Designing a minibinder against an EF-hand protein

Let us begin with a phenylalanine. It sits on a helix of our target, an EF-hand domain-containing protein from the Mortierellaceae, with a pair of glutamates to one side and a valine, an alanine and a histidine to the other. The starting design, a 75-residue minibinder, laid its first and third helices against this patch. All the structures and binding verdicts here came from computation, and none from experiment.

The target sequence, possibly one domain of the protein: MASNVTFTDKELKELTEKFTEFDTNKDGRIDVNELDKLVKSLGQSATKEELDFVLKAHDTNSDNGLDLNEFLSLMSSLRKA

The starting binder: SSPYLAMKMVRLMVRWAKNPNDEEILRETLRLARMSRSKGALAVKRYIVKYLKKYSKKKFVKKYIKEFKKVLANA

Folding the sequences together gives this model.
């Protein structure tokens, strides 16, 4: 089973809806606190410190948050297969 | 396999930050970096270099910065 960064249409819709739900100011980004709540609501196990590191790794434009594409990349890295 | 390796590197770096004299954590992180090929892993590798520069007064850290840069140059 090769690594798979592609989500099904159903999975993508659900993740996009969750991202939109937590993007309360509608700027297309979620901060570490919103991300922590979102990841936990999806049943994934990542600590806030780990999520902060990931956010900083993806903060190429210094916006202090993840956009949707960065969020989807993170969610694929948390899946076990 | 590559998305899973990115998160393993993150977890190791969080652990290293709590014990920054532990060279073995950086050695294992580098081993994973050499194995990983995804775009998510690339972002993490770039950030590891930036992060380690804060500790560059330690000689062993300078060695690992050079090694991570080599991994990025070959990516």
């Amino acid at each position: 089973m090769a690594s798979n960064v592609t989500f099904t249409d159903k999975e993508l819709k659900e993740l996009t809806e969750k991202f939109t739900e937590f993007d309360t100011n509608k700027d297309g980004r979620i901060d570490v606190n919103e991300l922590d709540k979102l990841v936990k609501s999806l049943g994934q196990s990542a600590t806030k410190e780990e999520l902060d590191f990931v956010l900083k790794a993806h903060d190429t434009n210094s916006d202090n948050g993840l956009d949707l594409n960065e969020f989807l990349s993170l969610m694929s890295s948390l899946r076990k297969a | 396999s590559s998305p899973y390796l990115a998160m393993k590197m993150v977890r190791l770096m969080v652990r290293w930050a709590k014990n920054p004299n532990d060279e073995e954590i950086l050695r294992e992180t580098l081993r994973l970096a050499r194995m990983s090929r995804s775009k998510g892993a690339l972002a993490v590798k770039r950030y590891i270099v930036k992060y380690l520069k804060k500790y560059s007064k330690k000689k062993f850290v300078k060695k690992y910065i050079k090694e991570f840069k080599k991994v990025l140059a070959n990516a």

That phenylalanine is the target's Phe53. Each variant was built on the best design so far, which I will call the current lead, and mutations always refer to the binder.

1. We start with M13K and V14E, both in helix 1. The binder's Met13 lay against the target's Phe53, and Val14 against Glu49, Glu50 and Phe53. With these mutations in place, predicted affinity worsened sharply. No reliable pose emerged, so there were no new contacts to inspect. Two charges had replaced nonpolar side chains beside an aromatic ring, one of them an acid facing other acids, and either could plausibly have done the damage.

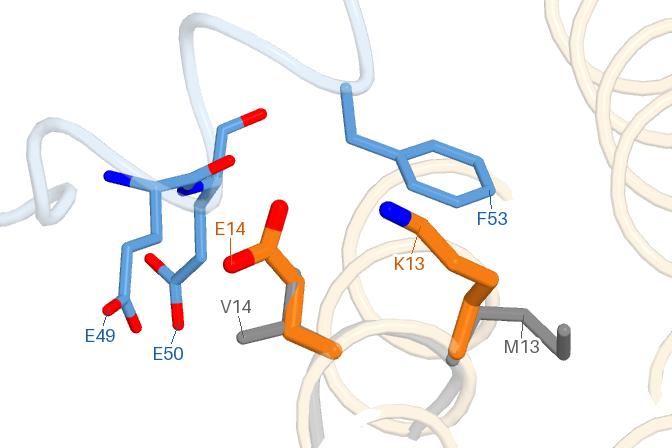
V14E and M13K laid onto the earlier design's pose near the target's Glu49, Glu50 and Phe53, with old side chains in gray, new ones in orange and target residues in blue. Here and below, any dashes link polar atoms that lie close in one sampled model; the text counts only contacts that most of the models share.

2. Next came V10I and R11N, also in helix 1. Val10 nestled against the target's Glu50, Phe53 and Val54, while Arg11 lay along Glu50, formed a salt bridge with it and hydrogen-bonded to the backbone of Ser45. The predicted effect on binding, judged against the current lead, was a large reduction. The complex could not be modelled with confidence. Asparagine has neither arginine's charge nor its reach, and isoleucine may have crowded a snug spot.

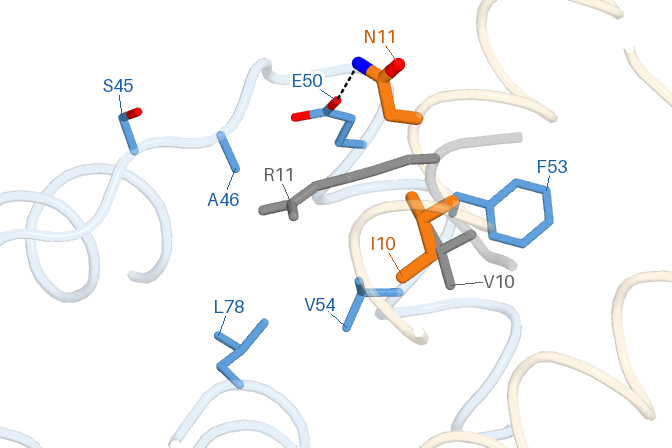
V10I and R11N, shown with the target's Ser45, Glu50, Phe53 and Val54.

3. This variant combined M7E and K18E, toward opposite ends of helix 1. Met7 rested on the target's Glu50, Val54 and Leu78, and Lys18 had no lasting partner. The pair was a heavy loss for predicted binding, and left no trustworthy pose. Glutamate at position 7 probably put a charge against nonpolar surface, and both mutations made the helix more negative where it faced an acidic stretch of the target.

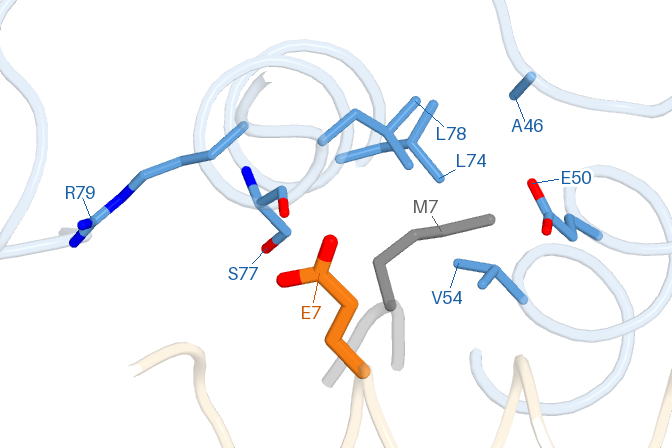
M7E, shown with the target's Glu50, Val54, Leu74 and Leu78.

4. Now consider K18H in helix 1 and A43Y in helix 3. Lys18 made no steady contact, and Ala43 touched the target's His58. As far as modelled binding went, the pair was about neutral, and the starting design remained the current lead. His18 leaned on the target's Glu49 and hydrogen-bonded to it, while Tyr43 kept the contact with His58. Both positions seemed to have room for a ring, although the new hydrogen bond brought no evident net benefit.

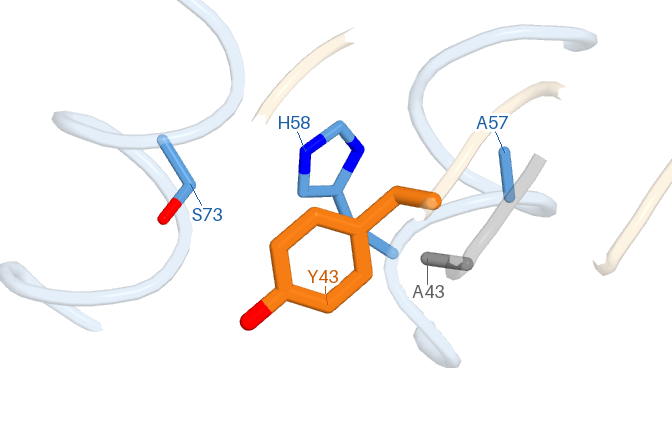
A43Y, shown with the target's Ala57, His58 and Ser73.

5. Then came V10D and A43K. Val10 sat against the target's Glu50, Phe53 and Val54, and Ala43 against His58. The binder bearing these mutations was predicted to engage the target far less tightly than the current lead. Its placement was too uncertain to read. I suspect the aspartate, which would have had to shed water beside nonpolar residues while facing the like charge of Glu50.

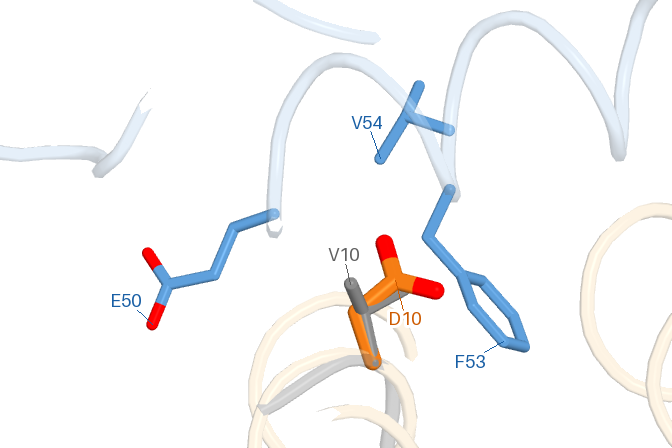
V10D laid onto the earlier design's pose, beside the target's Glu50, Phe53 and Val54.

6. The next pair was R11Y and A43Q. Arg11 held the target's Glu50 and the Ser45 backbone, and Ala43 met His58. What happened to computed binding was that it fell steeply, with no dependable pose. Since position 43 had already accepted something as large as tyrosine, the likelier cause was at position 11, where a neutral ring could not replace the salt bridge.

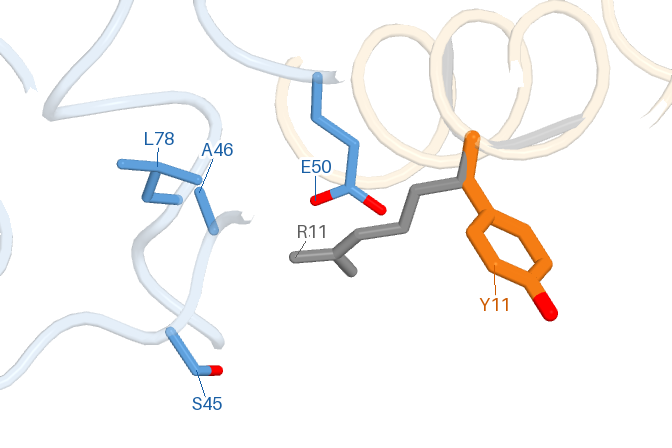
R11Y laid onto the earlier design's pose, beside the target's Ser45, Ala46, Glu50 and Leu78.

7. Here V10L was joined by I48S in helix 3. Both original residues touched the target's Phe53, and Val10 also met Glu50 and Val54. With the two mutations made, predicted affinity was much worse. The prediction settled on no convincing arrangement. Leucine is longer than valine and branches differently, and serine is small and polar, so the nonpolar cradle around Phe53 may have been spoiled from either side.

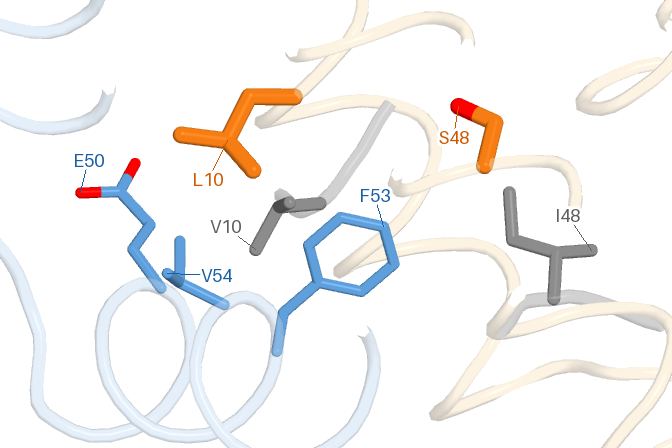
V10L and I48S, shown with the target's Glu50, Phe53 and Val54.

8. Both G40L and A43M lay in helix 3. Gly40 only grazed the target's His58 and Ser73, and Ala43 rested on His58. Judged against the current lead, the predicted effect on binding was an improvement, and this variant became the current lead. Leu40 reached lightly toward the target's Val54, Leu74 and Ser77 as well as its old neighbours, and Met43 covered both Ala57 and His58, though the binder's Met7 lost its contact with Glu50. The larger side chains probably filled empty space, and replacing glycine may have steadied the helix. Neither mutation could take the credit alone.

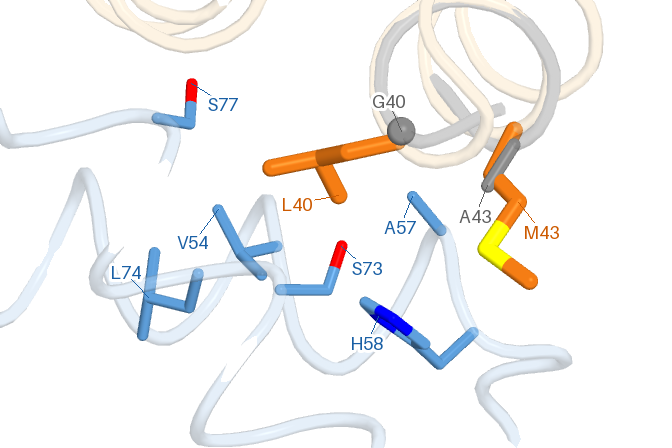
G40L and A43M, shown with the target's Val54, Ala57, His58, Ser73, Leu74 and Ser77.

9. Onto that design went V14I in helix 1 and V44A in helix 3. Val14 touched the target's Glu49, Glu50 and Phe53, while Val44 brushed Phe53 and Ala57. Together they were a large loss for modelled binding. Ile14 kept the glutamates but missed Phe53, and Ala44 only skimmed Ala57. Elsewhere, the binder's Val10 came away from Val54, and its Ile48 from Phe53. Adding bulk on one helix and removing it from the other apparently unsettled the fit around the ring.

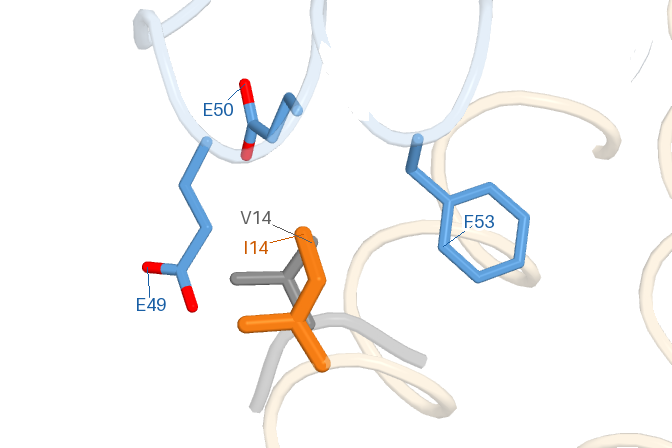
V14I, shown with the target's Glu49, Glu50 and Phe53.

10. We turn to V14T and Y47F. Val14 lay against the target's Glu49, Glu50 and Phe53, and Tyr47, in helix 3, against Phe53, Lys56 and Ala57. As far as predicted binding went, the pair was detrimental. Both new residues kept their predecessors' partners, so the contacts did not explain the decline. Perhaps threonine's hydroxyl was unwelcome beside Phe53, or tyrosine's hydroxyl was missed.

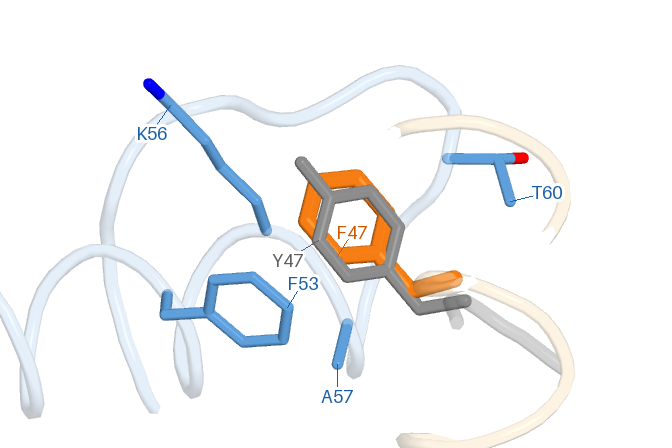
Y47F, shown with the target's Phe53, Lys56, Ala57 and Thr60.

11. This variant carried P3S, at the start of helix 1, and M43K. Pro3 made a backbone hydrogen bond to the target's Ser77, and Met43 lay on Ala57 and His58. The binder bearing them was expected to engage the target more tightly than the current lead, and it took over that role. Ser3 kept the bond to Ser77 and added another to the backbone of Ser76, which proline could not donate. Lys43 kept methionine's partners, presumably through its long hydrocarbon stem. The added bond was an appealing explanation, but lysine's charge may also have suited this acidic target. Its acceptance here strengthened the case against V10D in variant 5.

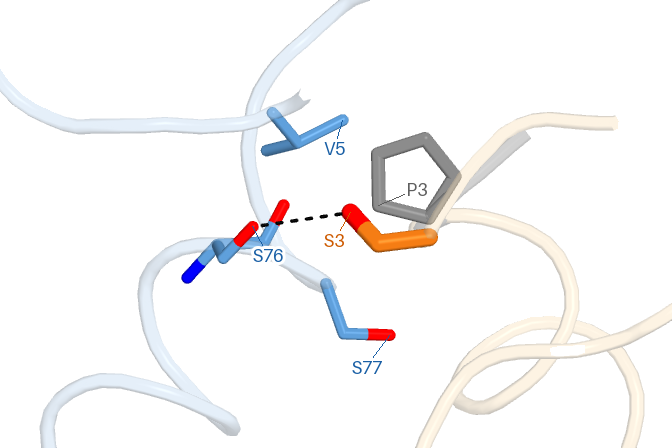
P3S, shown with the target's Ser76 and Ser77.

12. Next were R11K and L40N. In the current lead, Arg11 lay along the target's Glu50 and formed a salt bridge with it, and Leu40 lightly touched Val54, His58, Ser73, Leu74 and Ser77. Predicted binding went down a long way. Lys11 preserved the salt bridge, while Asn40 no longer reached Val54. The binder's Met7 regained Glu50 but lost a backbone hydrogen bond to Ser77, its Lys18 lost a salt bridge that the lead made with Glu49, and its Lys43 left Ala57. A positive charge at position 11 was therefore no guarantee. Arginine's shape may have mattered, or polar asparagine may have sat poorly where leucine had been.

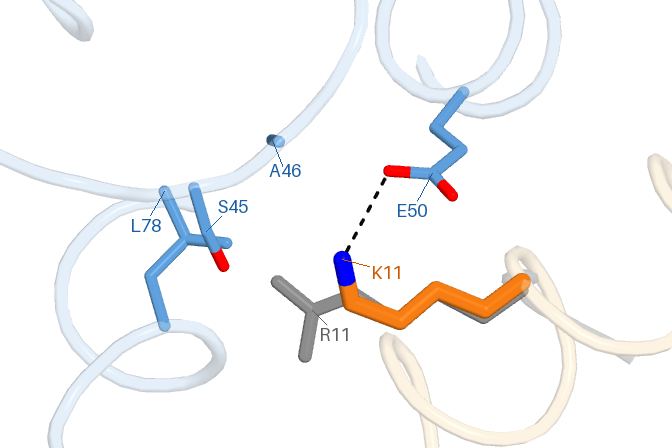
R11K, shown with the target's Ser45, Ala46, Glu50 and Leu78.

13. Then we had V10E and I48V. Val10 was seated on the target's Glu50, Phe53 and Val54, and Ile48 on Phe53. With this pair, computed affinity dropped greatly, and no credible pose was found. Glutamate likely posed the same problem as aspartate, an acid in a nonpolar spot next to Glu50, while the shorter valine may have loosened the hold on Phe53.

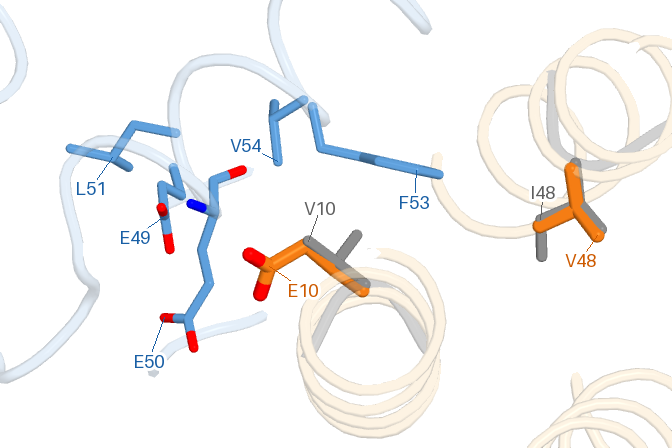
V10E and I48V laid onto the earlier design's pose, beside the target's Glu49, Glu50, Phe53 and Val54.

14. This variant paired A6L in helix 1 with L40P. Ala6 just reached the target's Ser77, and Leu40 skimmed Val54, His58, Ser73, Leu74 and Ser77. Relative to the current lead, the expected effect on binding was a major reduction. Leu6 pressed on Ser77, and Pro40 met only Ser73. The binder's Met7 lost its backbone bond to Ser77, and its Lys43 lost Ala57. Proline may have distorted helix 3, or the bulkier Leu6 may have pushed helix 1 out of place.

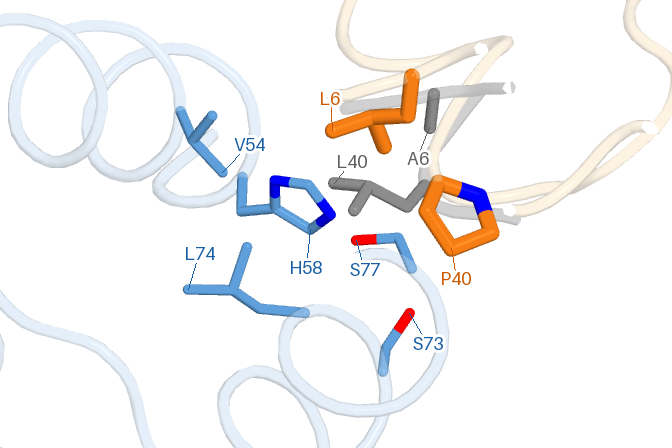
L40P and A6L, shown with the target's Val54, His58, Ser73, Leu74 and Ser77.

15. Both Y4R and R11M fell in helix 1. Tyr4 rested on the target's Ala81, and Arg11 was paired with Glu50. The combination was a severe loss for predicted binding, without a pose that could be trusted. Methionine has much of arginine's length but no charge, so the missing salt bridge was a plausible cause. Losing the ring at position 4 could also have contributed.

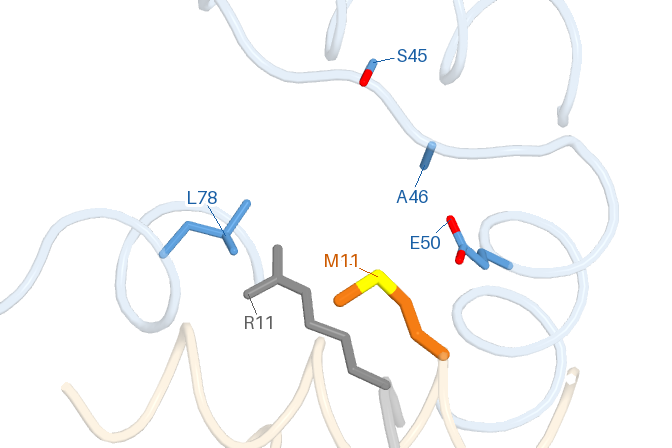
R11M, shown with the target's Ser45, Ala46, Glu50 and Leu78.

16. Now take L40Y and Y51P, in helix 3. Leu40 made its light contacts with the target's Val54, His58, Ser73, Leu74 and Ser77, and Tyr51 lay against Phe53. For modelled binding, the pair was strongly detrimental. Tyr40 pressed more firmly on His58, Ser73, Leu74 and Ser77, but Pro51 scarcely reached Phe53. The binder's Ser3 and Met7 both lost their backbone bonds to Ser77, and Met7 also left Leu74. Tyrosine may have wedged helix 1 away, while proline removed an aromatic contact and probably strained helix 3.

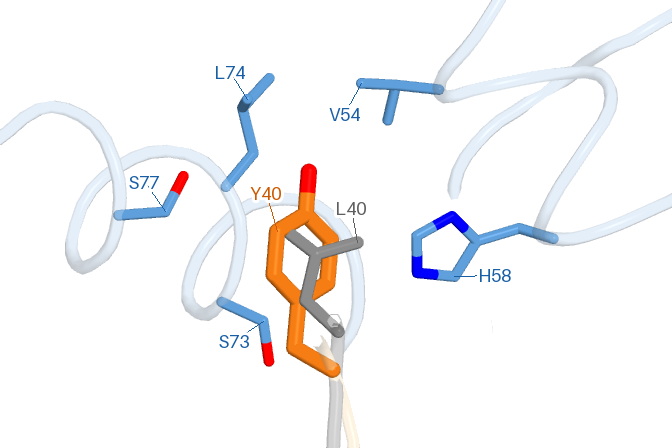
L40Y, shown with the target's Val54, His58, Ser73, Leu74 and Ser77.

17. Here the mutations were A6G and K43P. Ala6 brushed the target's Ser77, and Lys43 lay across Ala57 and His58. This binder was predicted to engage the target much less tightly than the current lead. Gly6 had no steady contact, Pro43 kept only His58, and the binder's Met7 traded Leu74 for Glu50. Glycine and proline both tend to destabilize helices, so the cost may have been structural as well as local.

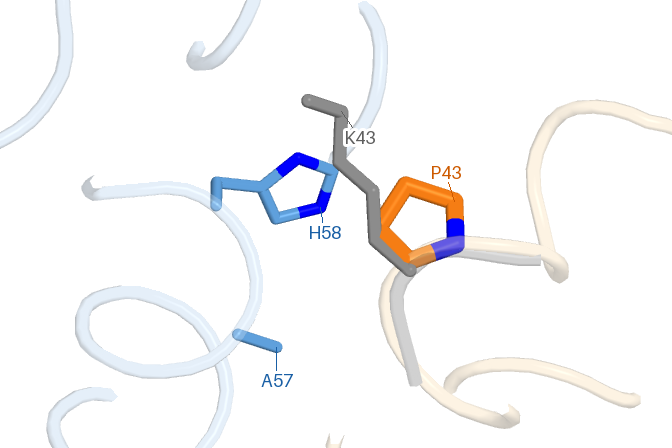
K43P, shown with the target's Ala57 and His58.

The best design overall was variant 11, which differed from the start by P3S, G40L and A43K. Its interface was modelled with confidence, and its predicted binding was far better than the starting design's.

The final sequence: SSSYLAMKMVRLMVRWAKNPNDEEILRETLRLARMSRSKLALKVKRYIVKYLKKYSKKKFVKKYIKEFKKVLANA

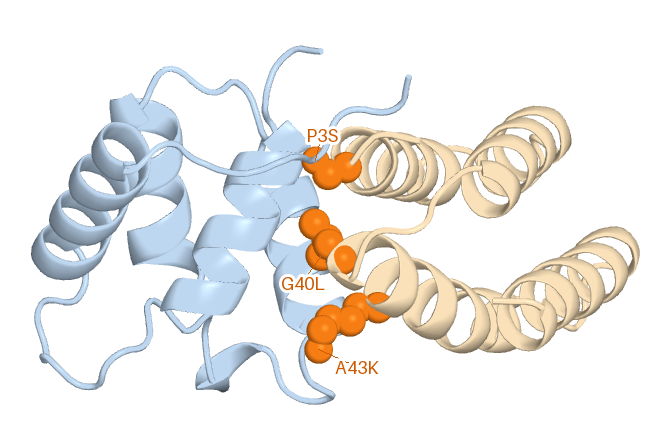
The whole final complex, with the target in pale blue, the binder in pale orange and the side chains that differ from the start as orange spheres.

So what does this target want? With the caution that every mutation was tested in a pair, the predictions favored a close nonpolar fit around the target's Phe53, supplied by the binder's Val10, Met13, Val14, Tyr47, Ile48 and Tyr51. They also favored keeping Met7 against the target's Val54, Leu74 and Leu78, and Arg11 paired with Glu50. In the final model, the binder's Lys18 added a salt bridge to Glu49, and its Tyr4 rested on Ala81.

The predicted gains came at the edges: serine at position 3 bonding to the target's Ser76 and Ser77, leucine at 40 making broad but light contact, and a long, flexible methionine or lysine at 43 across Ala57 and His58. The predictions argued against acids at binder positions 7, 10 and 14, replacing Arg11, resizing the side chains around Phe53, and putting proline or glycine within the contacting helices.